Researcher: How does a small helical protein hold on to a surface that mixes exposed charges and glycine-rich loops with hydrophobic patches? Covering nonpolar groups can pay, but burying a charge without a partner is costly. The target is a phosphohydrolase from Eubacteriales, possibly one domain of it, and the binder has 63 residues.

Target sequence: MSIAVYSAQQTQQLFDLFSAMTDYYAGDPARINHFVKVHAYARQIGLAEQLDADTLFLLEAAALTHDIGIREAERLYGQCGGKLQERLGPPEAQKMLDSLGFAPDVTERVCFLIAHHHTLDGVDALDWRILLEADFLVNMIEEGMKAEAIQCGREKIFRTRMGLRLMERLTEKKCNS

Starting binder: QKPSDDSLKEYLKFYMEAKKAYRKPSKSGDGKNRKRHRRRISFLEFILQLFLDDEELELFLSQ

Co-folded model of the target and the binder:
């Protein structure tokens, strides 16, 4: 298995995007820690699935930005439901990615992924699958999901070998009975 | 696979309780409580998507 290698520009853009996202959510450590964890899982799963470098690049960008719609949802509507996030996130991501010099085709795909990051039906691409898996891995722990709900999510969402392995490790019991 | 009726009923109850709590007026000092309520609602909607499709969820909420 070969590790994807980014161009110098792609590497700089991901660095700048991480910085921009931490600035965007300054004062909200739970949101910052959430997208950092989702990004780490998405990158690991994408590498294990042998995504080409350009696909992995846009997946990392999508993982960092997937929750960008929450701030506008709360500002405009006082709520942050999944459908509202999917509608409000893409324009915010568009502005940020454009300002950081991301190519239009990358930005278009990232906005698509953000628009569908709470959409569990019709998943037809590996980058979309991986984002859903990474987000679920983080949410199942942060939100204290019970075993039956985790099992349902495993069956509905998870298709990658690495994603399933990560879920197993995160839910493994050691010396509890 | 389909969830148990008891598990679905439990999460539907949590969702309705969270929505009810969110509708209460907030005071100036309750920003953390309102953020907590919003996150709980979003989390419960995500879990309900695991059990229900959009049509089933909408039917439940129309009651």

Modeller: Every structure here is computed, and every outcome is a prediction from a modelled interface, with nothing measured. At the start, the binder's first helix touches target Glu148, Ala149 and Gly78. Its second helix runs from the charged region around target Asp28 and Glu74 to nonpolar Phe136 and Met145.

Researcher: On that second helix, binder Arg39 forms a salt bridge with target Asp28 and lies against the like-charged Arg31. What does R39G do?

Modeller: Predicted affinity is about the same, so the starting design remains the current lead. Gly39 only grazes target Arg31 and Ile70, and the binder shifts, with Tyr22 gaining a hydrogen bond to target Glu74. Losing an attraction and a repulsion together may roughly cancel.

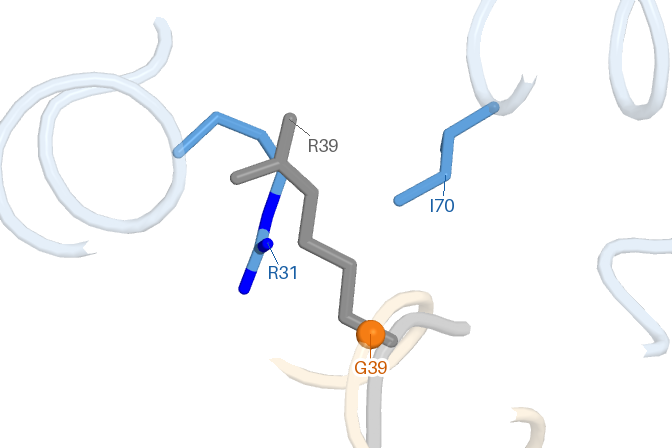
R39G near target Arg31 and Ile70, with the old binder laid onto the new pose, the old side chain gray, the new residue orange and target residues blue. Only one of the repeated predictions is pictured each time, with dashes for its possible hydrogen bonds; the discussion ignores those that don't recur across predictions.

Researcher: In the first helix, binder Ser7 rests against target Glu148. How does S7R fare?

Modeller: It ranks worse and is dropped. Arginine might seem a natural partner for glutamate, but the mutant has no reliable pose to show such a pairing. A long cation may sit poorly this near target Lys146.

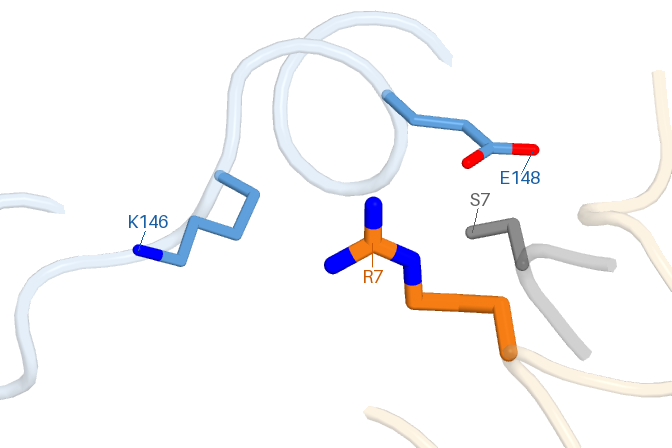
S7R with target Lys146 and Glu148.

Researcher: Binder Ile47, in the second helix, contacts target Met145. What about I47L?

Modeller: The edit is predicted to be tolerated, without a gain that would change the lead. Leucine keeps the size and nonpolar character, although the placement is too uncertain to say whether it keeps the contact.

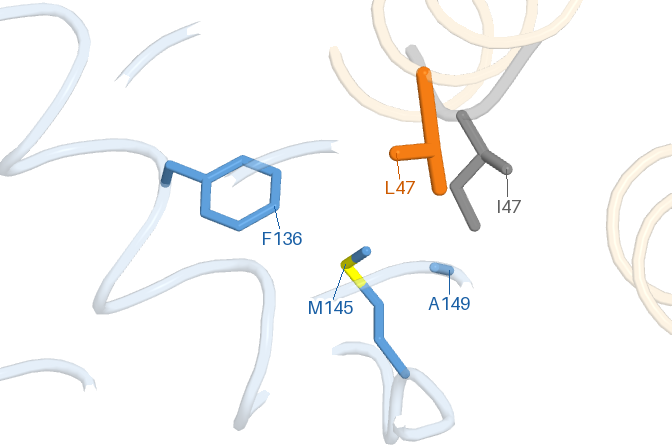
I47L with target Phe136, Met145 and Ala149.

Researcher: Binder Arg38, also in the second helix, forms a salt bridge with target Glu74 and lies along Gly78 and Gln79. What happens with R38F?

Modeller: It ranks about level with the lead, which stays. The ring's contacts can't be assigned with confidence. Still, removing the charge at no apparent cost suggests that this salt bridge contributes little overall.

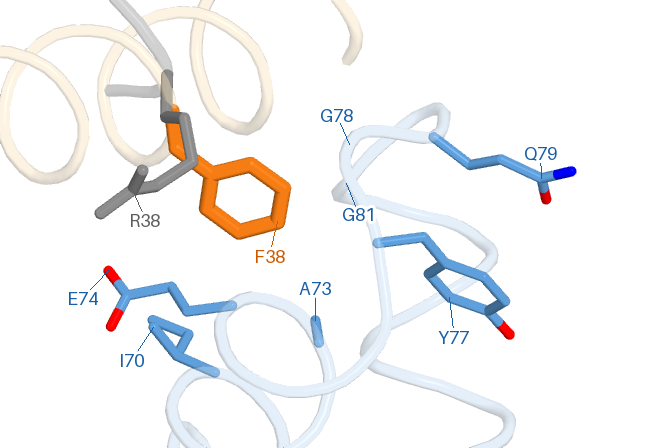
R38F with target Ile70, Glu74, Tyr77, Gly78 and Gln79.

Researcher: And if that arginine, paired with target Glu74, is replaced through R38Q?

Modeller: That is predicted to improve binding, and the mutant becomes the current lead. Gln38 rests on target Gln79. Elsewhere, binder Phe14 gains contact with target Lys146, while binder Lys35 loses its salt bridge to Asp28. A shorter, neutral, polar side chain may settle more easily beside this loop.

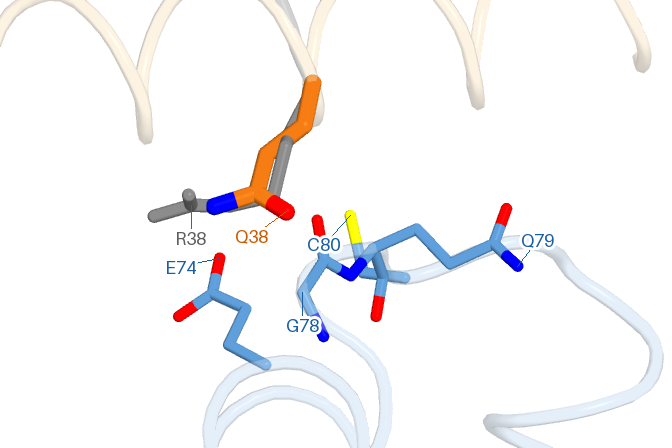
R38Q with target Glu74, Gly78, Gln79 and Cys80.

Researcher: In this lead, Tyr11 of the first helix hydrogen-bonds to the backbone of target Lys146 and packs against Lys146 and Ala149. What does Y11F do?

Modeller: The calculation disfavors it, so tyrosine stays. No dependable pose emerges, but phenylalanine differs only in lacking the hydroxyl, which points to the hydrogen bond as the likely loss.

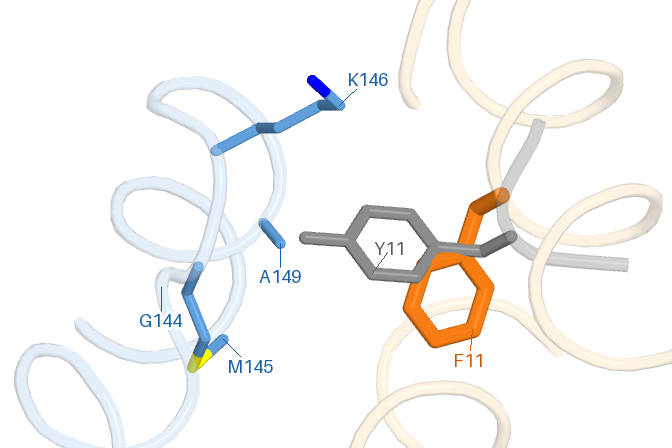
Y11F laid onto the earlier design's pose, with target Gly144, Met145, Lys146 and Ala149.

Researcher: Binder Phe46, in the second helix, sits against target Leu120 and Phe136. How about F46P?

Modeller: Predicted affinity is lower, and the edit is set aside. The binder's position is uncertain. Proline removes a large hydrophobic ring and also the backbone NH that a helix uses for hydrogen bonding, so lost packing and a distorted helix are both plausible causes.

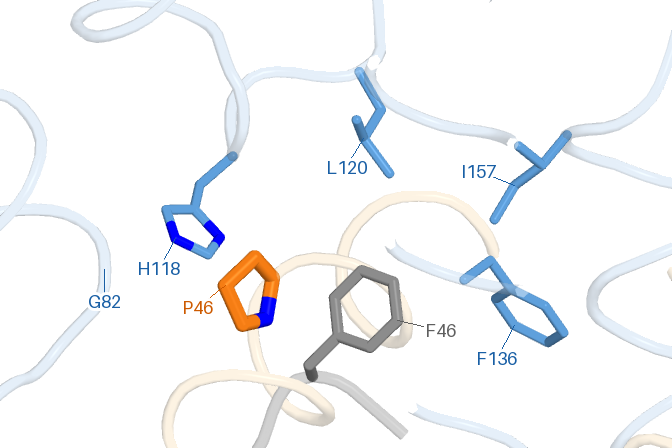
F46P with target His118, Leu120, Phe136 and Ile157.

Researcher: One turn earlier, binder Ser42 touches target Cys80 and hydrogen-bonds to its backbone. What comes of S42I?

Modeller: It is predicted to be advantageous, making R38Q/S42I the current lead. Ile42 packs against target Ile70 as well as Cys80. Binder Tyr22 gains a hydrogen bond to Glu74 and settles on Gly78 and Gln79, though the first helix gives up some packing near Lys146 and Glu148. Covering nonpolar surface probably outweighs the serine's hydrogen bond.

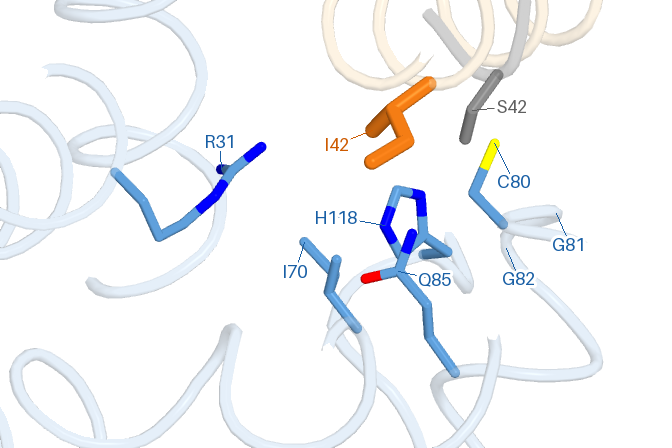
S42I with target Ile70, Cys80, Gly81, Gly82 and Gln85.

Researcher: So Tyr22, in the first helix, now bonds to target Glu74 and lies over Gly78, Gln79 and Cys80. What about Y22W?

Modeller: It ranks far worse and isn't kept. Trp22 still covers Gly78 and Gln79 but loses the hydrogen bond and the Cys80 contact. Binder Arg34 also loses its salt bridge to Glu74. The larger ring seems unable to offer a donor where tyrosine places its hydroxyl.

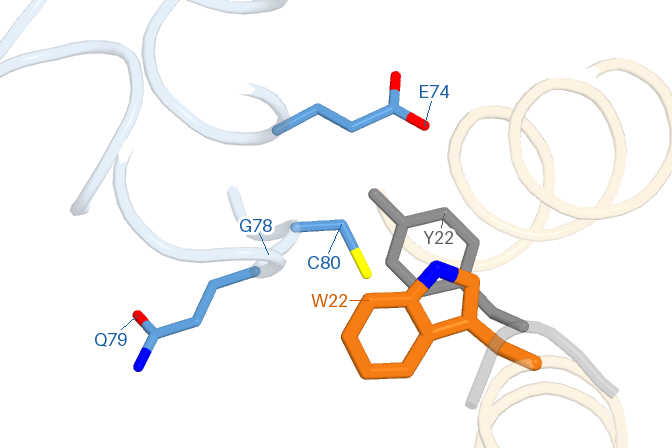
Y22W with target Glu74, Gly78, Gln79 and Cys80.

Researcher: Late in the second helix, Leu50 contacts target Phe136 and Gly153, and its backbone hydrogen-bonds to Lys156. How does L50E do?

Modeller: It is predicted to impair binding severely, so leucine remains. There is no trustworthy pose to inspect. A carboxylate on this hydrophobic patch would have to shed water, and nearby Lys156 presumably can't make up the cost.

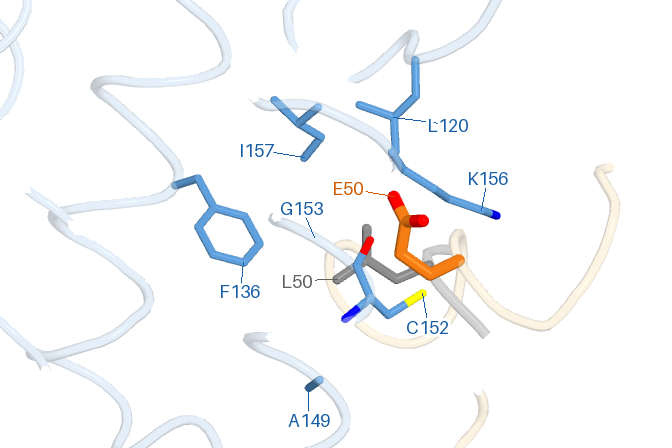
L50E laid onto the earlier design's pose, with target Leu120, Phe136, Gly153, Lys156 and Ile157.

Researcher: Binder Gln38 now lies against target Ile70 and Cys80. What does Q38M give?

Modeller: Predicted affinity is much lower, and the lead holds. Met38 keeps both neighbors and adds target Glu74, while binder Arg39 gains a salt bridge to Asp28 and Ile47 loses touch with Ala149. These contacts don't explain so large a drop. Perhaps the amide suits the partly polar surroundings better.

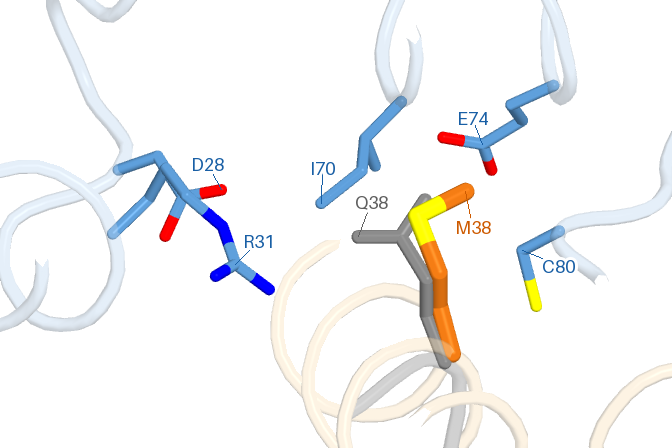
Q38M with target Asp28, Arg31, Ile70, Glu74 and Cys80.

Researcher: Nearby in the second helix, Lys35 rests against target Asp28. And K35Y?

Modeller: The calculation strongly disfavors it, so it goes no further. With the pose unresolved, I can only infer that a flexible cation suits the acidic Asp28 better than a bulky ring, even without a steady salt bridge.

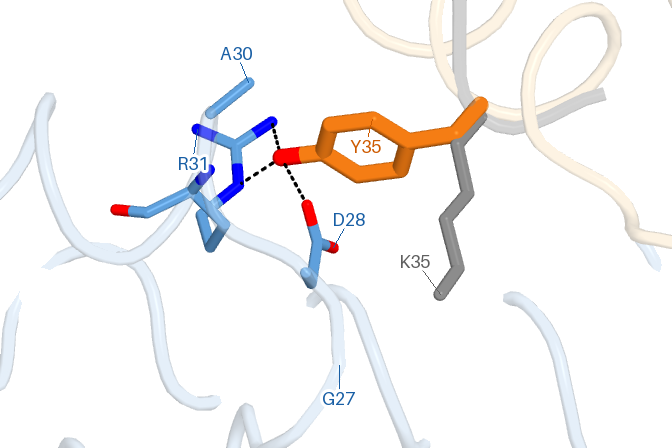
K35Y with target Gly27, Asp28, Ala30 and Arg31.

Researcher: Binder Leu52, in the loop after the second helix, just brushes target Lys156. What happens with L52F?

Modeller: The mutant ranks worse and is discarded. Phe52 makes no lasting contact with the target. Binder Ser4 loses its hydrogen bonds to Glu148, and Ile47 its contact with Ala149. The effect may be indirect, through how the binder's own helices sit together.

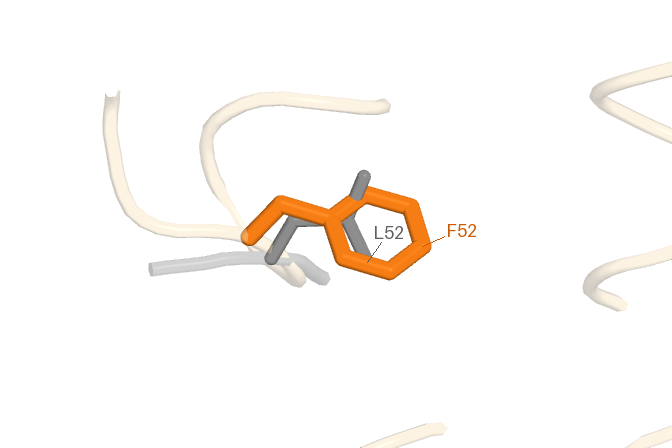
L52F, with no target residue near enough to be drawn.

Researcher: In the first helix, Glu10 forms a salt bridge with target Lys146. What does E10D do?

Modeller: Predicted binding is essentially unchanged, as is the lead. The shorter Asp10 has no consistent contact with the target. The bridge may be worth little because water competes for both charges.

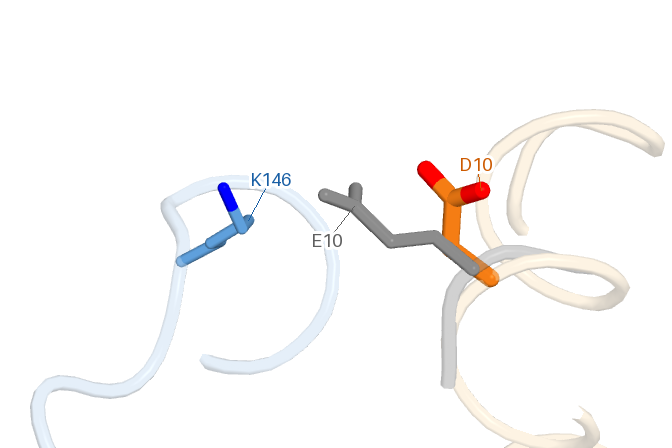
E10D with target Lys146.

Researcher: Back at binder Gln38, against target Ile70 and Cys80, Q38R restores the starting residue with Ile42 now present. How does it rank?

Modeller: Far worse, so glutamine stays. Arg38 keeps those neighbors and forms salt bridges with target Asp28 and Glu74, but it also comes close to the positive Arg31. Binder Phe46 loses contact with Leu120. Repulsion and the cost of stripping water from arginine may outweigh the bridges. Glutamine is favored over arginine with either serine or isoleucine at 42.

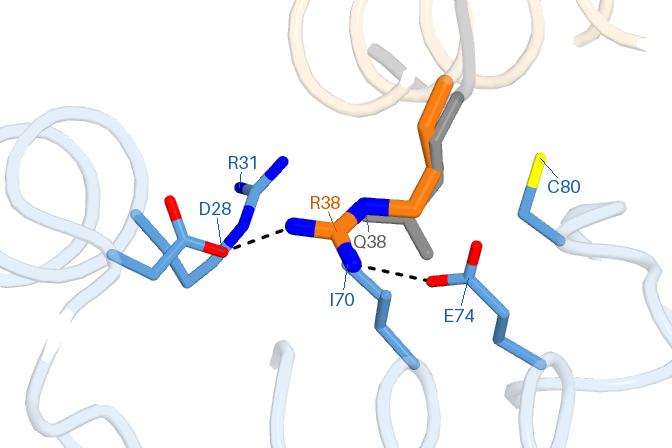
Q38R with target Asp28, Arg31, Ile70, Glu74 and Cys80.

Researcher: Binder Tyr11 still lies on target Lys146 and bonds to its backbone. What about Y11R?

Modeller: The edit is predicted to be damaging and is left out. Arg11 only skims target Glu148 and Ala149, and binder Glu10 loses its bridge to Lys146. Taken with Y11F, this suggests that the position needs the ring and hydroxyl together.

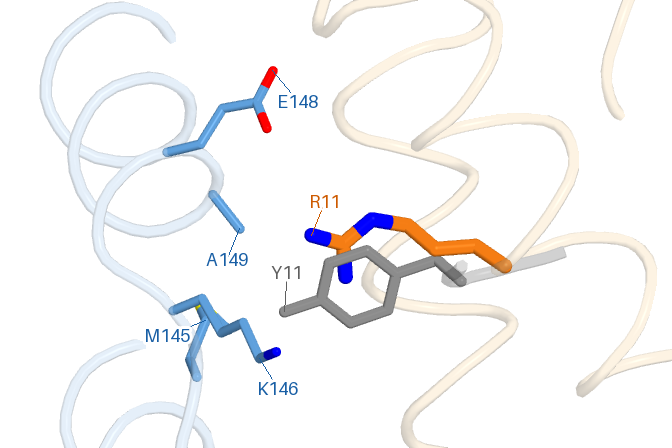
Y11R with target Met145, Lys146, Glu148 and Ala149.

Researcher: In the current lead, binder Ser7 hydrogen-bonds to target Glu148. How does S7L fare?

Modeller: It is predicted to be tolerated but brings no advance, so serine is retained. Leu7 trades the hydrogen bond for packing against target Lys146, Glu148 and Ala149, probably an even exchange. Since leucine fits, the trouble with arginine may lie in its charge or extra length.

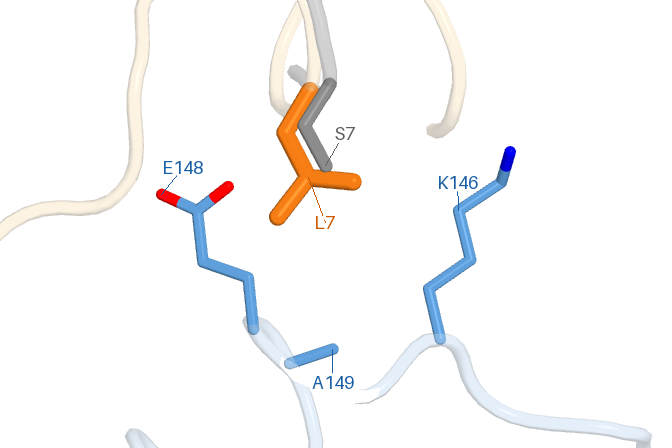
S7L with target Lys146, Glu148 and Ala149.

Researcher: Phe43, in the second helix, touches target Asn139, Glu143 and Met145. What does F43V do?

Modeller: Predicted affinity is much higher, and R38Q/S42I/F43V becomes the current lead. Val43 keeps Asn139 and Glu143 but no longer reaches Met145. In the first helix, Ser7 regains packing on target Glu148, and Glu10 and Phe14 on Lys146, although a few contacts elsewhere are lost. The ring may have been too bulky for this mostly polar spot, keeping the first helix from seating fully.

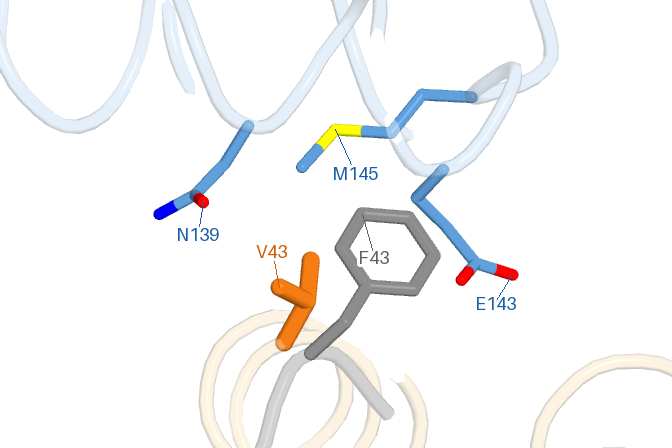
F43V with target Asn139, Glu143 and Met145.

Researcher: Further along the second helix, Gln49 hydrogen-bonds to the backbone of target His118. What about Q49K?

Modeller: The calculation has no clear preference, so the lead stands. Lys49 makes the same hydrogen bond, and binder Glu58 gains a salt bridge with target Lys83. Either side chain can donate to a backbone carbonyl, which probably explains the tie.

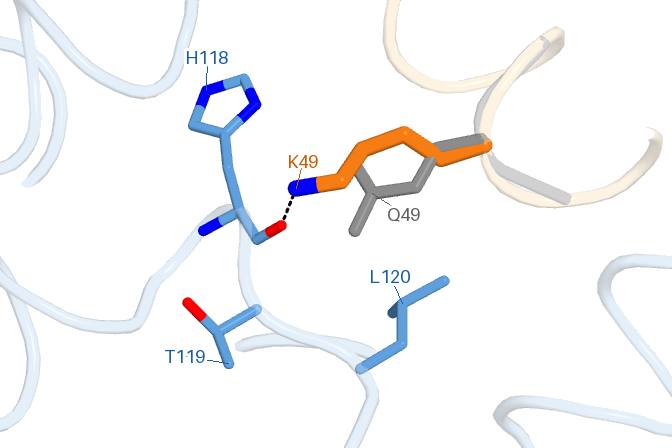
Q49K with target His118, Thr119 and Leu120.

Researcher: Which design comes out best overall?

Modeller: R38Q/S42I/F43V ranks far better than the start, and its interface is predicted with confidence.

Final binder: QKPSDDSLKEYLKFYMEAKKAYRKPSKSGDGKNRKRHQRRIIVLEFILQLFLDDEELELFLSQ

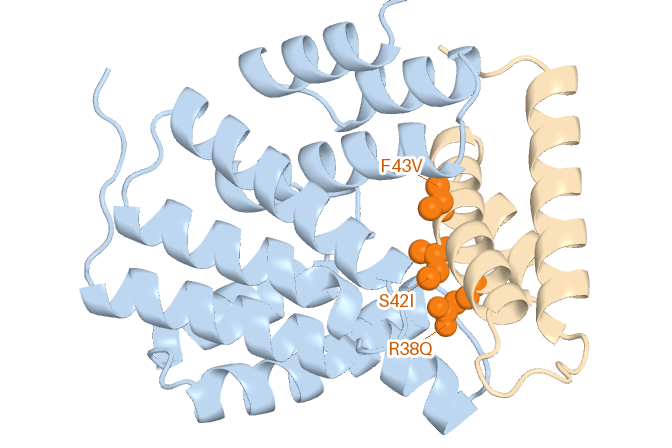
The whole final complex, with the target pale blue, the binder pale orange and the side chains that differ from the start as orange spheres.

Researcher: What does this target want from a binder?

Modeller: The predictions favor a hydrophobic strip along the second helix, with each side chain sized to its spot. That means isoleucine at binder position 42 against target Ile70 and Cys80, a compact valine at 43 beside Asn139 and Glu143, and Phe46 and Leu50 on the patch formed by Leu120, Phe136, Gly153 and Ile157. At 38 they favor neutral, polar glutamine.

They also favor tyrosines at binder positions 11 and 22, hydrogen-bonding to the backbone of target Lys146 and to Glu74 respectively, and lysine at 35 beside Asp28. There is more latitude at 10, 39, 47 and 49, and position 7 accepts serine or leucine.

They disfavor proline at 46, an acid at 50, arginine at 7, 11 or 38, methionine at 38, and bulkier aromatic replacements at 22, 35 and 52. On this surface, fit and well-placed hydrogen bonds appear to count for more in predicted binding than added salt bridges.